# Editing a minibinder against RuvC

The target is the crossover junction endodeoxyribonuclease RuvC from Bacillales.

Target sequence: MTETAKTTKSKPQLYAGLDLSLTSPGFAIISVDQNSEGHRIPSLVEVSVIKTDTSETQPLRYEVIEAHALLFFRKYTGLTAIIREVWPPSRNYAQNDKLHGAWSAVDRALSRLGLAVTENLTPSTVKKTVAGKGTAEKLEVAAAVSRILRLEDRKWAPGYDDSDACAVALAYLIRDGLIDVR

Starting binder: MILFELFVKAREKGNFSPFVKSAFKLVKQYYNYLQENGDDGFDVDDDDARVFKVAFKLLERHLRR

Folding the sequences together gives this model.
């Protein structure tokens, strides 16, 4: 008697995109799966858009970001890559501190989960890859994200932090030839 | 449990931010566990405790408004 094998579906590959700031960090999870024709198709799994309270101290805002990232990412096992959009440092030390504090808050949450950022992309690379030019406006990036993910009816957040986080993951997938749609 | 009751009271004063909503859902899971099983040998996961400490700070500010 042969054993009855469980029906096992291959799980889609999961990728995270991070568009981080102290005020409005954005997280996105994009799946990549093959359709019946063998095309590798990206789909939105989840997106997070939070704002931290600018009237609170920076350490409390970092704690909120860390705690939120912990709750968001602990749901996902086996992320294939975690991609962060990185800005070059500026002469404005206070702005750099806020940005790097937000990065550190998310890094601490990821580390507790056994995860880490695995790829960095510049804003110009994200825009060029997803929207076709390195100077693309936020609305142009959001429109490209909607087309690629087949979400033309979706209303993005007013600041586009959700679509920007999606764009980070999609830029990685497109650049590395991991999906068959654009 | 005291934290769950603080969430319920704070809800009456206004809407929660997305983070606070997520924390409330988690606290409610602990509350339900305690109602079904009692607190003999009960322990809070260290990561959940971190979330609760942050949420508590935000709830205190919310309730003082």
């Amino acid at each position: 008697m042969t054993e009855t094998a469980k029906t096992t579906k291959s799980k889609p590959q999961l990728y995270a995109g991070l568009d981080l700031s102290l005020t409005s960090p954005g997280f996105a999870i994009i799946s990549v799966d093959q359709n019946s024709e063998g095309h590798r198709i990206p789909s939105l799994v989840e997106v997070s858009v939070i704002k931290t309270d600018t009237s609170e101290t920076q350490p409390l805002r970092y704690e909120v970001i860390e705690a939120h990232a912990l709750l968001f990412f602990r749901k996902y096992t086996g992320l294939t890559a975690i991609i962060r959009e990185v800005w070059p440092p500026s002469r404005n030390y206070a702005q750099n501190d806020k940005l790097h504090g937000a990065w550190s808050a998310v890094d601490r949450a990821l580390s507790r989960l056994g995860l880490a950022v695995t790829e960095n992309l510049t804003p110009s690379t994200v825009k060029k890859t997803v929207a076709g030019k390195g100077t693309a406006e936020k609305l142009e990036v959001a429109a490209a994200v909607s087309r690629i993910l087949r979400l033309e009816d979706r209303k993005w957040a007013p600041g586009y932090d959700d679509s920007d986080a999606c764009a980070v993951a999609l830029a990685y997938l497109i650049r590395d030839g991991l999906i068959d749609v654009r | 449990m005291i934290l769950f009751e603080l969430f319920v009271k704070a809800r009456e004063k206004g809407n929660f931010s997305p983070f606070v909503k997520s924390a409330f859902k988690l606290v409610k899971q602990y509350y339900n566990y305690l109602q079904e099983n009692g607190d003999d040998g009960f322990d809070v996961d260290d990561d959940d405790a971190r979330v609760f400490k942050v949420a508590f700070k935000l709830l205190e500010r919310h309730l003082r408004r």

Nothing here is measured in a laboratory; every structure and every change in binding is a model's prediction.

## Step 1: V54G, R61M, R65I

In binder helix 3, Val54 rests against target Glu63, Val64 and Ala67, and Arg61 forms a salt bridge with target Glu56. Binder loop residue Arg65 has no lasting contact. Are these edits predicted to help or harm binding?

Result: They harm it, and the starting design remains the reference. The variant cannot be placed reliably on the target. Helix-loosening glycine and removal of the bridging charge are plausible causes, but neither is tested alone.

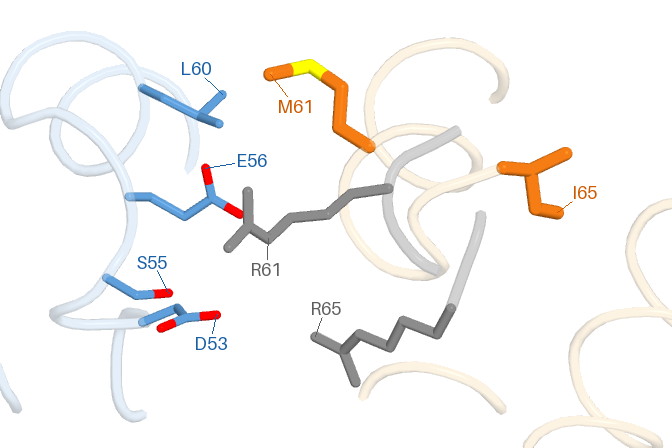
R61M and R65I are overlaid on the earlier pose, with old side chains gray, new ones orange and target Asp53, Ser55, Glu56 and Leu60 blue. The close-ups each come from a single predicted structure, whose polar contacts are dashed; the text follows the consensus of the predictions, so the two can differ.

## Step 2: L26Y, D48K, R50E

Binder Leu26, in helix 2, grazes target Leu71 and Arg74. In helix 3, Asp48 pairs with target Arg74, while Arg50 lies near the like-charged target Arg108 and Arg112. Where does this variant's predicted binding land relative to the reference?

Result: Far below it, so the edits are dropped. No dependable bound arrangement emerges. Lys48 may repel target Arg74, though the other edits could also contribute.

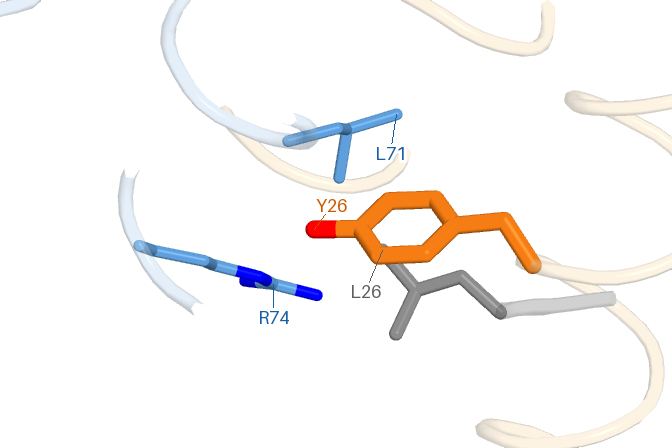
L26Y is overlaid on the earlier pose beside target Leu71 and Arg74.

## Step 3: F19M

Phe19, in binder helix 2, lies against target Val64, Ala67 and His68. Is the F19M variant modelled as a weaker or stronger partner?

Result: Much stronger, it appears, and it becomes the reference. The binder shifts, and Met19 nestles among target Thr52, Glu56, Leu60, Arg61 and Val64. Binder Pro18 now meets target Asp53, and binder Ser22 touches target Ile50 and hydrogen-bonds to the Lys51 backbone. Binder Leu58 leaves target Val64. Flexible methionine probably fits between the target's loop and helix where a rigid ring cannot.

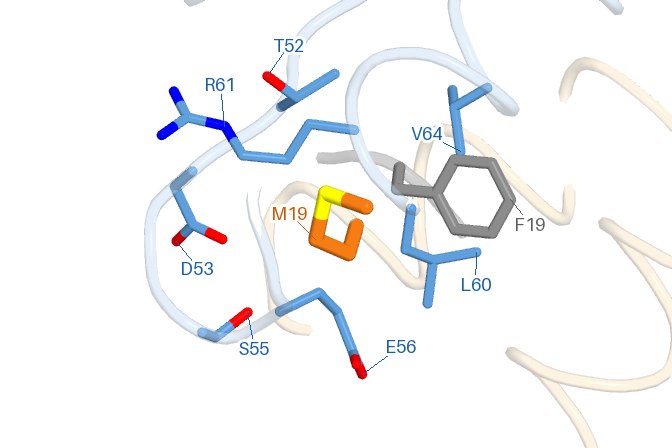
F19M appears among target Thr52, Glu56, Leu60, Arg61 and Val64, with the earlier binder overlaid on the variant's pose.

## Step 4: S22A, R50Y, R61A

Binder Ser22 links helix 2 to target Ile50 and Lys51. In helix 3, Arg50 leans on target Arg112, and Arg61 pairs with target Glu56. Do these edits render the binder less effective in the prediction?

Result: Yes, far less effective, and they are discarded. Tyr50 reaches target Glu63, Glu66 and Ala67, hydrogen-bonding to Glu66. However, Ala22 loses the backbone bond, Ala61 loses the salt bridge, and binder Met19 gives up much of its packing. These losses probably outweigh the gains.

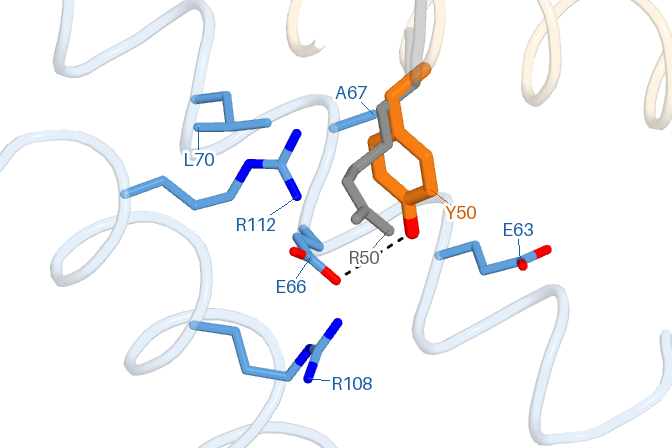
R50Y is shown with target Glu63, Glu66, Ala67, Arg108 and Arg112.

## Step 5: P18N, S22A, D47N

In binder helix 2, Pro18 touches target Asp53, and Ser22 bonds to the backbone of target Lys51. Asp47, in helix 3, touches target Leu70 and pairs with Arg112. Should this combination be expected to help or harm binding?

Result: Neither, really, so the reference stands. Asn18 hydrogen-bonds to target Asp53, Ala22 makes only glancing contact, and Asn47 trades the salt bridge for a hydrogen bond. Gains and losses may cancel.

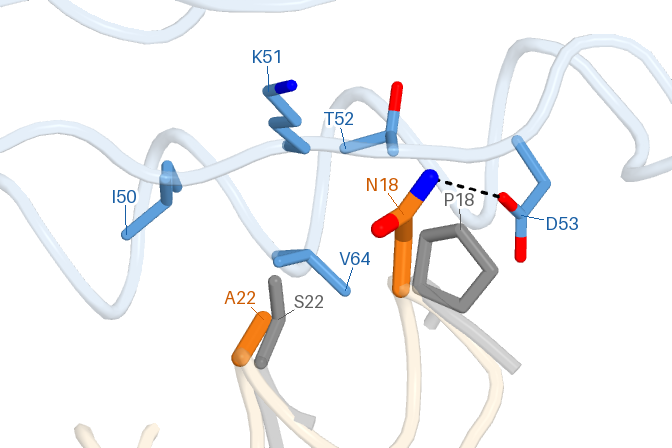
P18N and S22A are shown with target Ile50, Lys51, Thr52 and Asp53.

## Step 6: L58I

Leu58, in binder helix 3, sits against target Glu56 and Leu60. Where does the model put L58I relative to the reference?

Result: On par, and leucine stays. Ile58 keeps the contact with target Leu60 but not Glu56. A similarly sized aliphatic side chain seems to do much the same job.

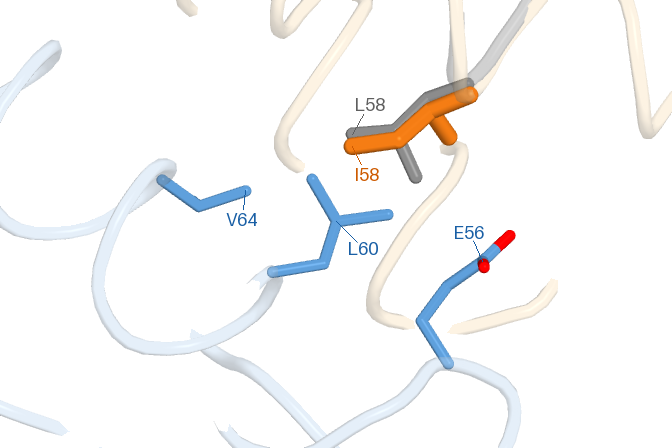
L58I is shown with target Glu56, Leu60 and Val64.

## Step 7: Q29E

Gln29, in binder helix 2, hydrogen-bonds to target His68 and touches Leu71. Is the Q29E variant a weaker or stronger predicted partner?

Result: Stronger, it appears, and it is the new reference. Glu29 keeps the same contacts, and its carboxylate may accept the hydrogen bond better. Binder Tyr30 and Tyr33 gain contact with target Leu71 and Lys75 respectively, while binder Lys25 moves from target Val49 and His68 to Ile50.

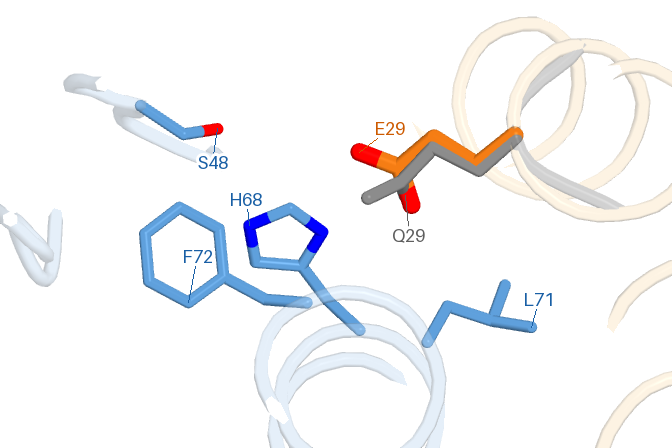
Q29E is shown with target Ser48, His68, Leu71 and Phe72.

## Step 8: P18N

This time binder Pro18, the helix 2 residue touching target Asp53, changes alone. Is P18N predicted to render the binder less effective?

Result: Yes, far less effective, so proline stays. Asn18 touches target Lys51 and Asp53 without the hydrogen bonds of step 5, where the surrounding sequence differs. Proline's rigidity may be costly to lose unless such bonds compensate.

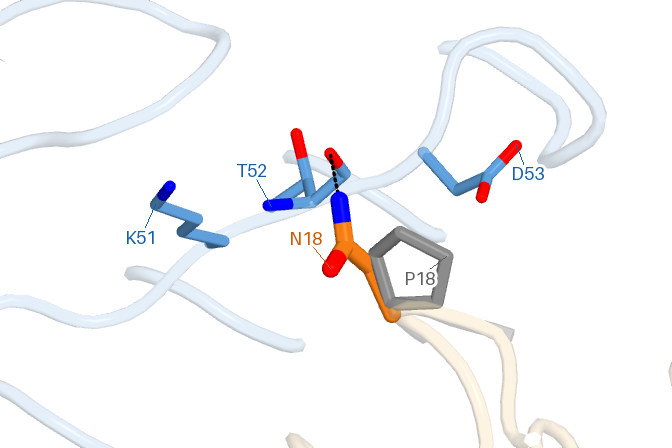
P18N is shown with target Lys51, Thr52 and Asp53.

## Step 9: D48L

Asp48, in binder helix 3, forms a salt bridge with target Arg74. Does D48L help or harm computed binding?

Result: It harms it, and the reference is unchanged. Leu48 lies against target Arg74 but cannot balance its charge. Binder Tyr33 gains a hydrogen bond to that arginine, yet losing the salt bridge with no other acid taking over is the likely cost.

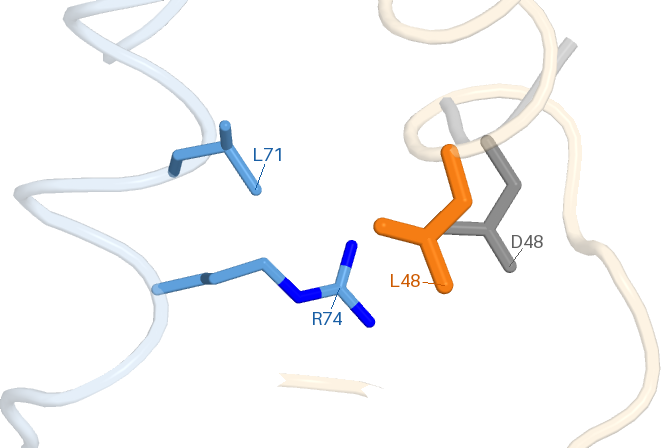
D48L is shown with target Leu71 and Arg74.

## Step 10: L26I, Y33I, D48L

In binder helix 2, Leu26 touches target Ile50, Ala67 and His68, and Tyr33 lies along target Arg74 and Lys75. Binder Asp48 still pairs with that arginine. Where does this variant land against the reference in predicted binding?

Result: Above it, and all three edits enter the reference. Ile26 contacts target Ile50 and His68, Ile33 meets target Leu71 and Arg74, and Leu48 also touches Arg74. Binder loop residue Asp45 now supplies the salt bridge to the arginine, which may be why D48L is tolerated here. No single edit can be credited.

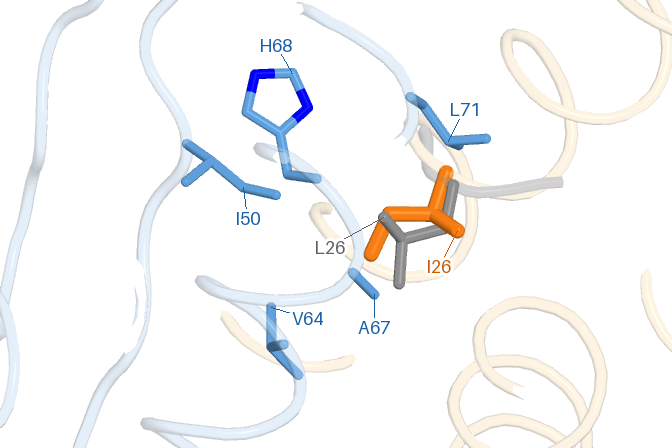
L26I is shown with target Ile50, Val64, Ala67, His68 and Leu71.

## Step 11: R64A

Arg64, in binder helix 3, has no persistent contact with the target. Is the R64A variant expected to be a weaker or stronger partner?

Result: Much weaker, it appears, so arginine stays. Ala64 is also out of contact, yet binder Ser22 and Ile26 leave target Ile50, and binder Glu29 loses its bond to target His68. Contacts at the edited position do not explain this.

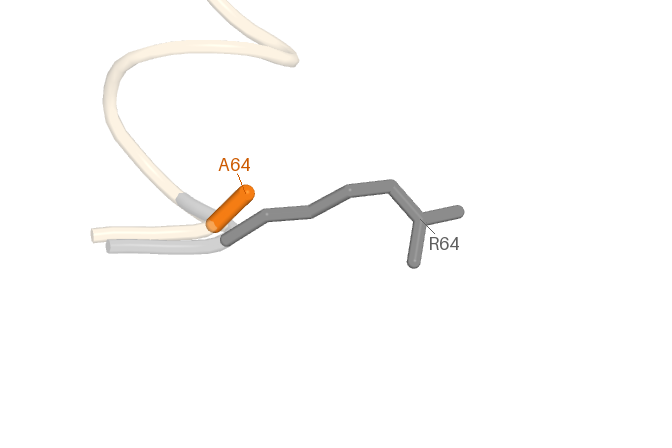
R64A is shown with no target residue near enough to draw.

## Step 12: K57R

Lys57, in binder helix 3, runs along target Leu60 and pairs with Glu63. Does K57R make the modelled binder less effective?

Result: No; about equally effective, and lysine is retained. Arg57 loses the contact with target Leu60 but keeps the salt bridge, suggesting that charge matters most here.

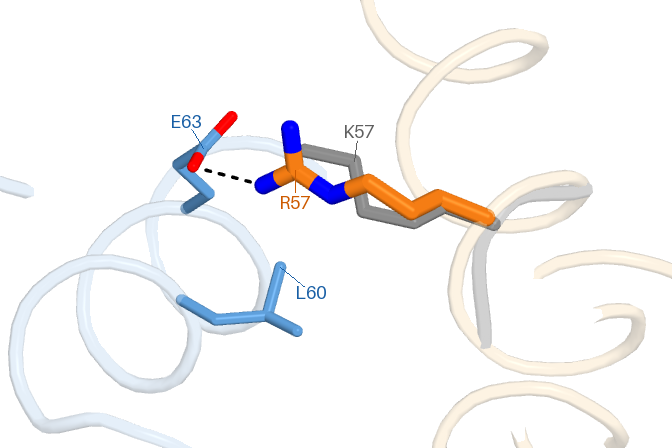
K57R is shown with target Leu60 and Glu63.

## Step 13: L58F

Binder Leu58, in helix 3, now fits against target Glu56, Leu60 and Val64. Is L58F predicted to help or harm binding?

Result: It harms it greatly and is dropped. The model finds no trustworthy placement for the binder. Since isoleucine is tolerated in step 6, the aromatic ring is probably too bulky.

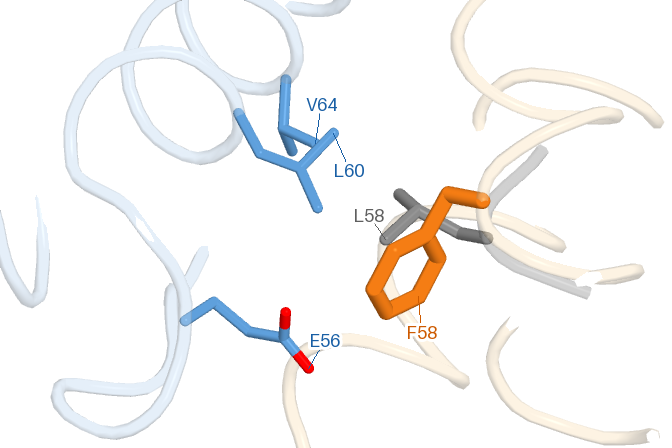
L58F is shown with target Glu56, Leu60 and Val64.

## Step 14: K57Q

Binder Lys57, which links helix 3 to target Leu60 and Glu63, becomes glutamine. Where does predicted binding land relative to the reference?

Result: Far below it, so lysine stays again. Gln57 only brushes those residues, and binder Ser22 and Ile26 lose target Ile50. Together with K57R, this points to a need for positive charge opposite target Glu63.

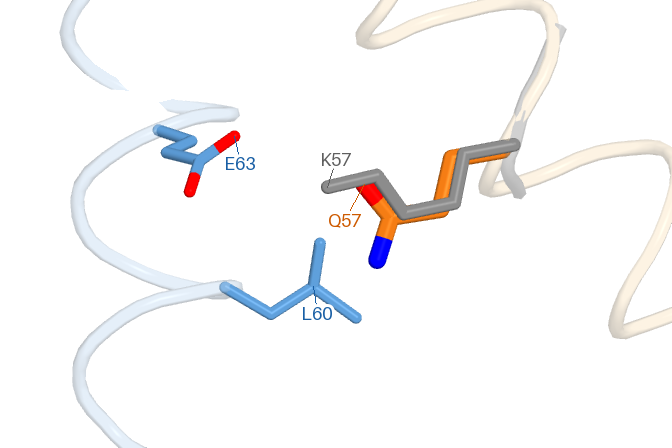
K57Q is shown with target Leu60 and Glu63.

## Step 15: I33R

Ile33, in binder helix 2, rests against target Leu71 and Arg74. Does the model make the I33R variant a weaker or stronger partner?

Result: Much weaker, it appears, and the reference holds. Arg33 brings positive charge close to target Arg74, and the binder loses contacts with target Ile50 and Lys51. Repulsion may unseat helix 2.

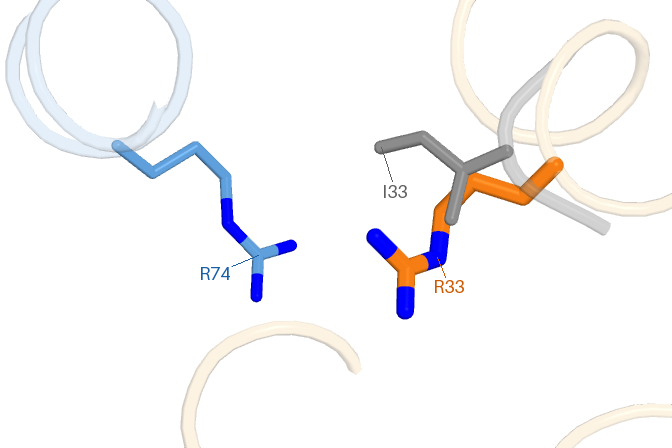
I33R appears beside target Arg74, with the earlier binder overlaid on the variant's pose.

## The design with F19M, L26I, Q29E, Y33I and D48L

The best design comes from step 10. It has a confidently modelled interface and is predicted to bind far better than the start.

Final binder: MILFELFVKAREKGNFSPMVKSAFKIVKEYYNILQENGDDGFDVDDDLARVFKVAFKLLERHLRR

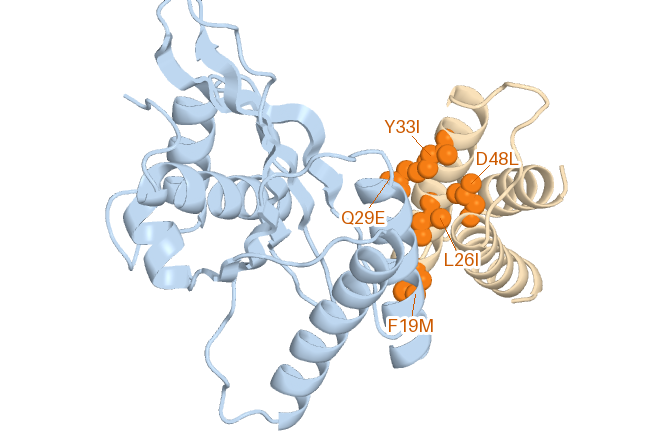
The final complex shows the target in pale blue and the binder in pale orange, with side chains that differ from the start as orange spheres.

## What this target wants

The predictions favor nonpolar packing from binder helices 2 and 3, bordered by matched charges. In helix 2, flexible Met19 gives the largest gain, fitting beside target Leu60 and Val64. Rigid Pro18 and the Ser22 hydroxyl engage the neighboring target loop, acidic Glu29 bonds to target His68, and aliphatic Ile26 and Ile33 cover target Ile50 and Leu71.

In helix 3, compact Val51, Val54 and Leu58 line the target helix. The predictions favor a positive residue at binder position 57 facing target Glu63, and an acid, binder Asp45 or Asp48, reaching target Arg74. Binder Asp47 and Arg61 also pair with target Arg112 and Glu56, though neither is edited alone.

They disfavor phenylalanine at binder position 58, neutral glutamine at 57, arginine at 33 and a lone asparagine swap at 18. They also favor keeping binder Arg64 over alanine, so a residue outside the interface is not necessarily free to change.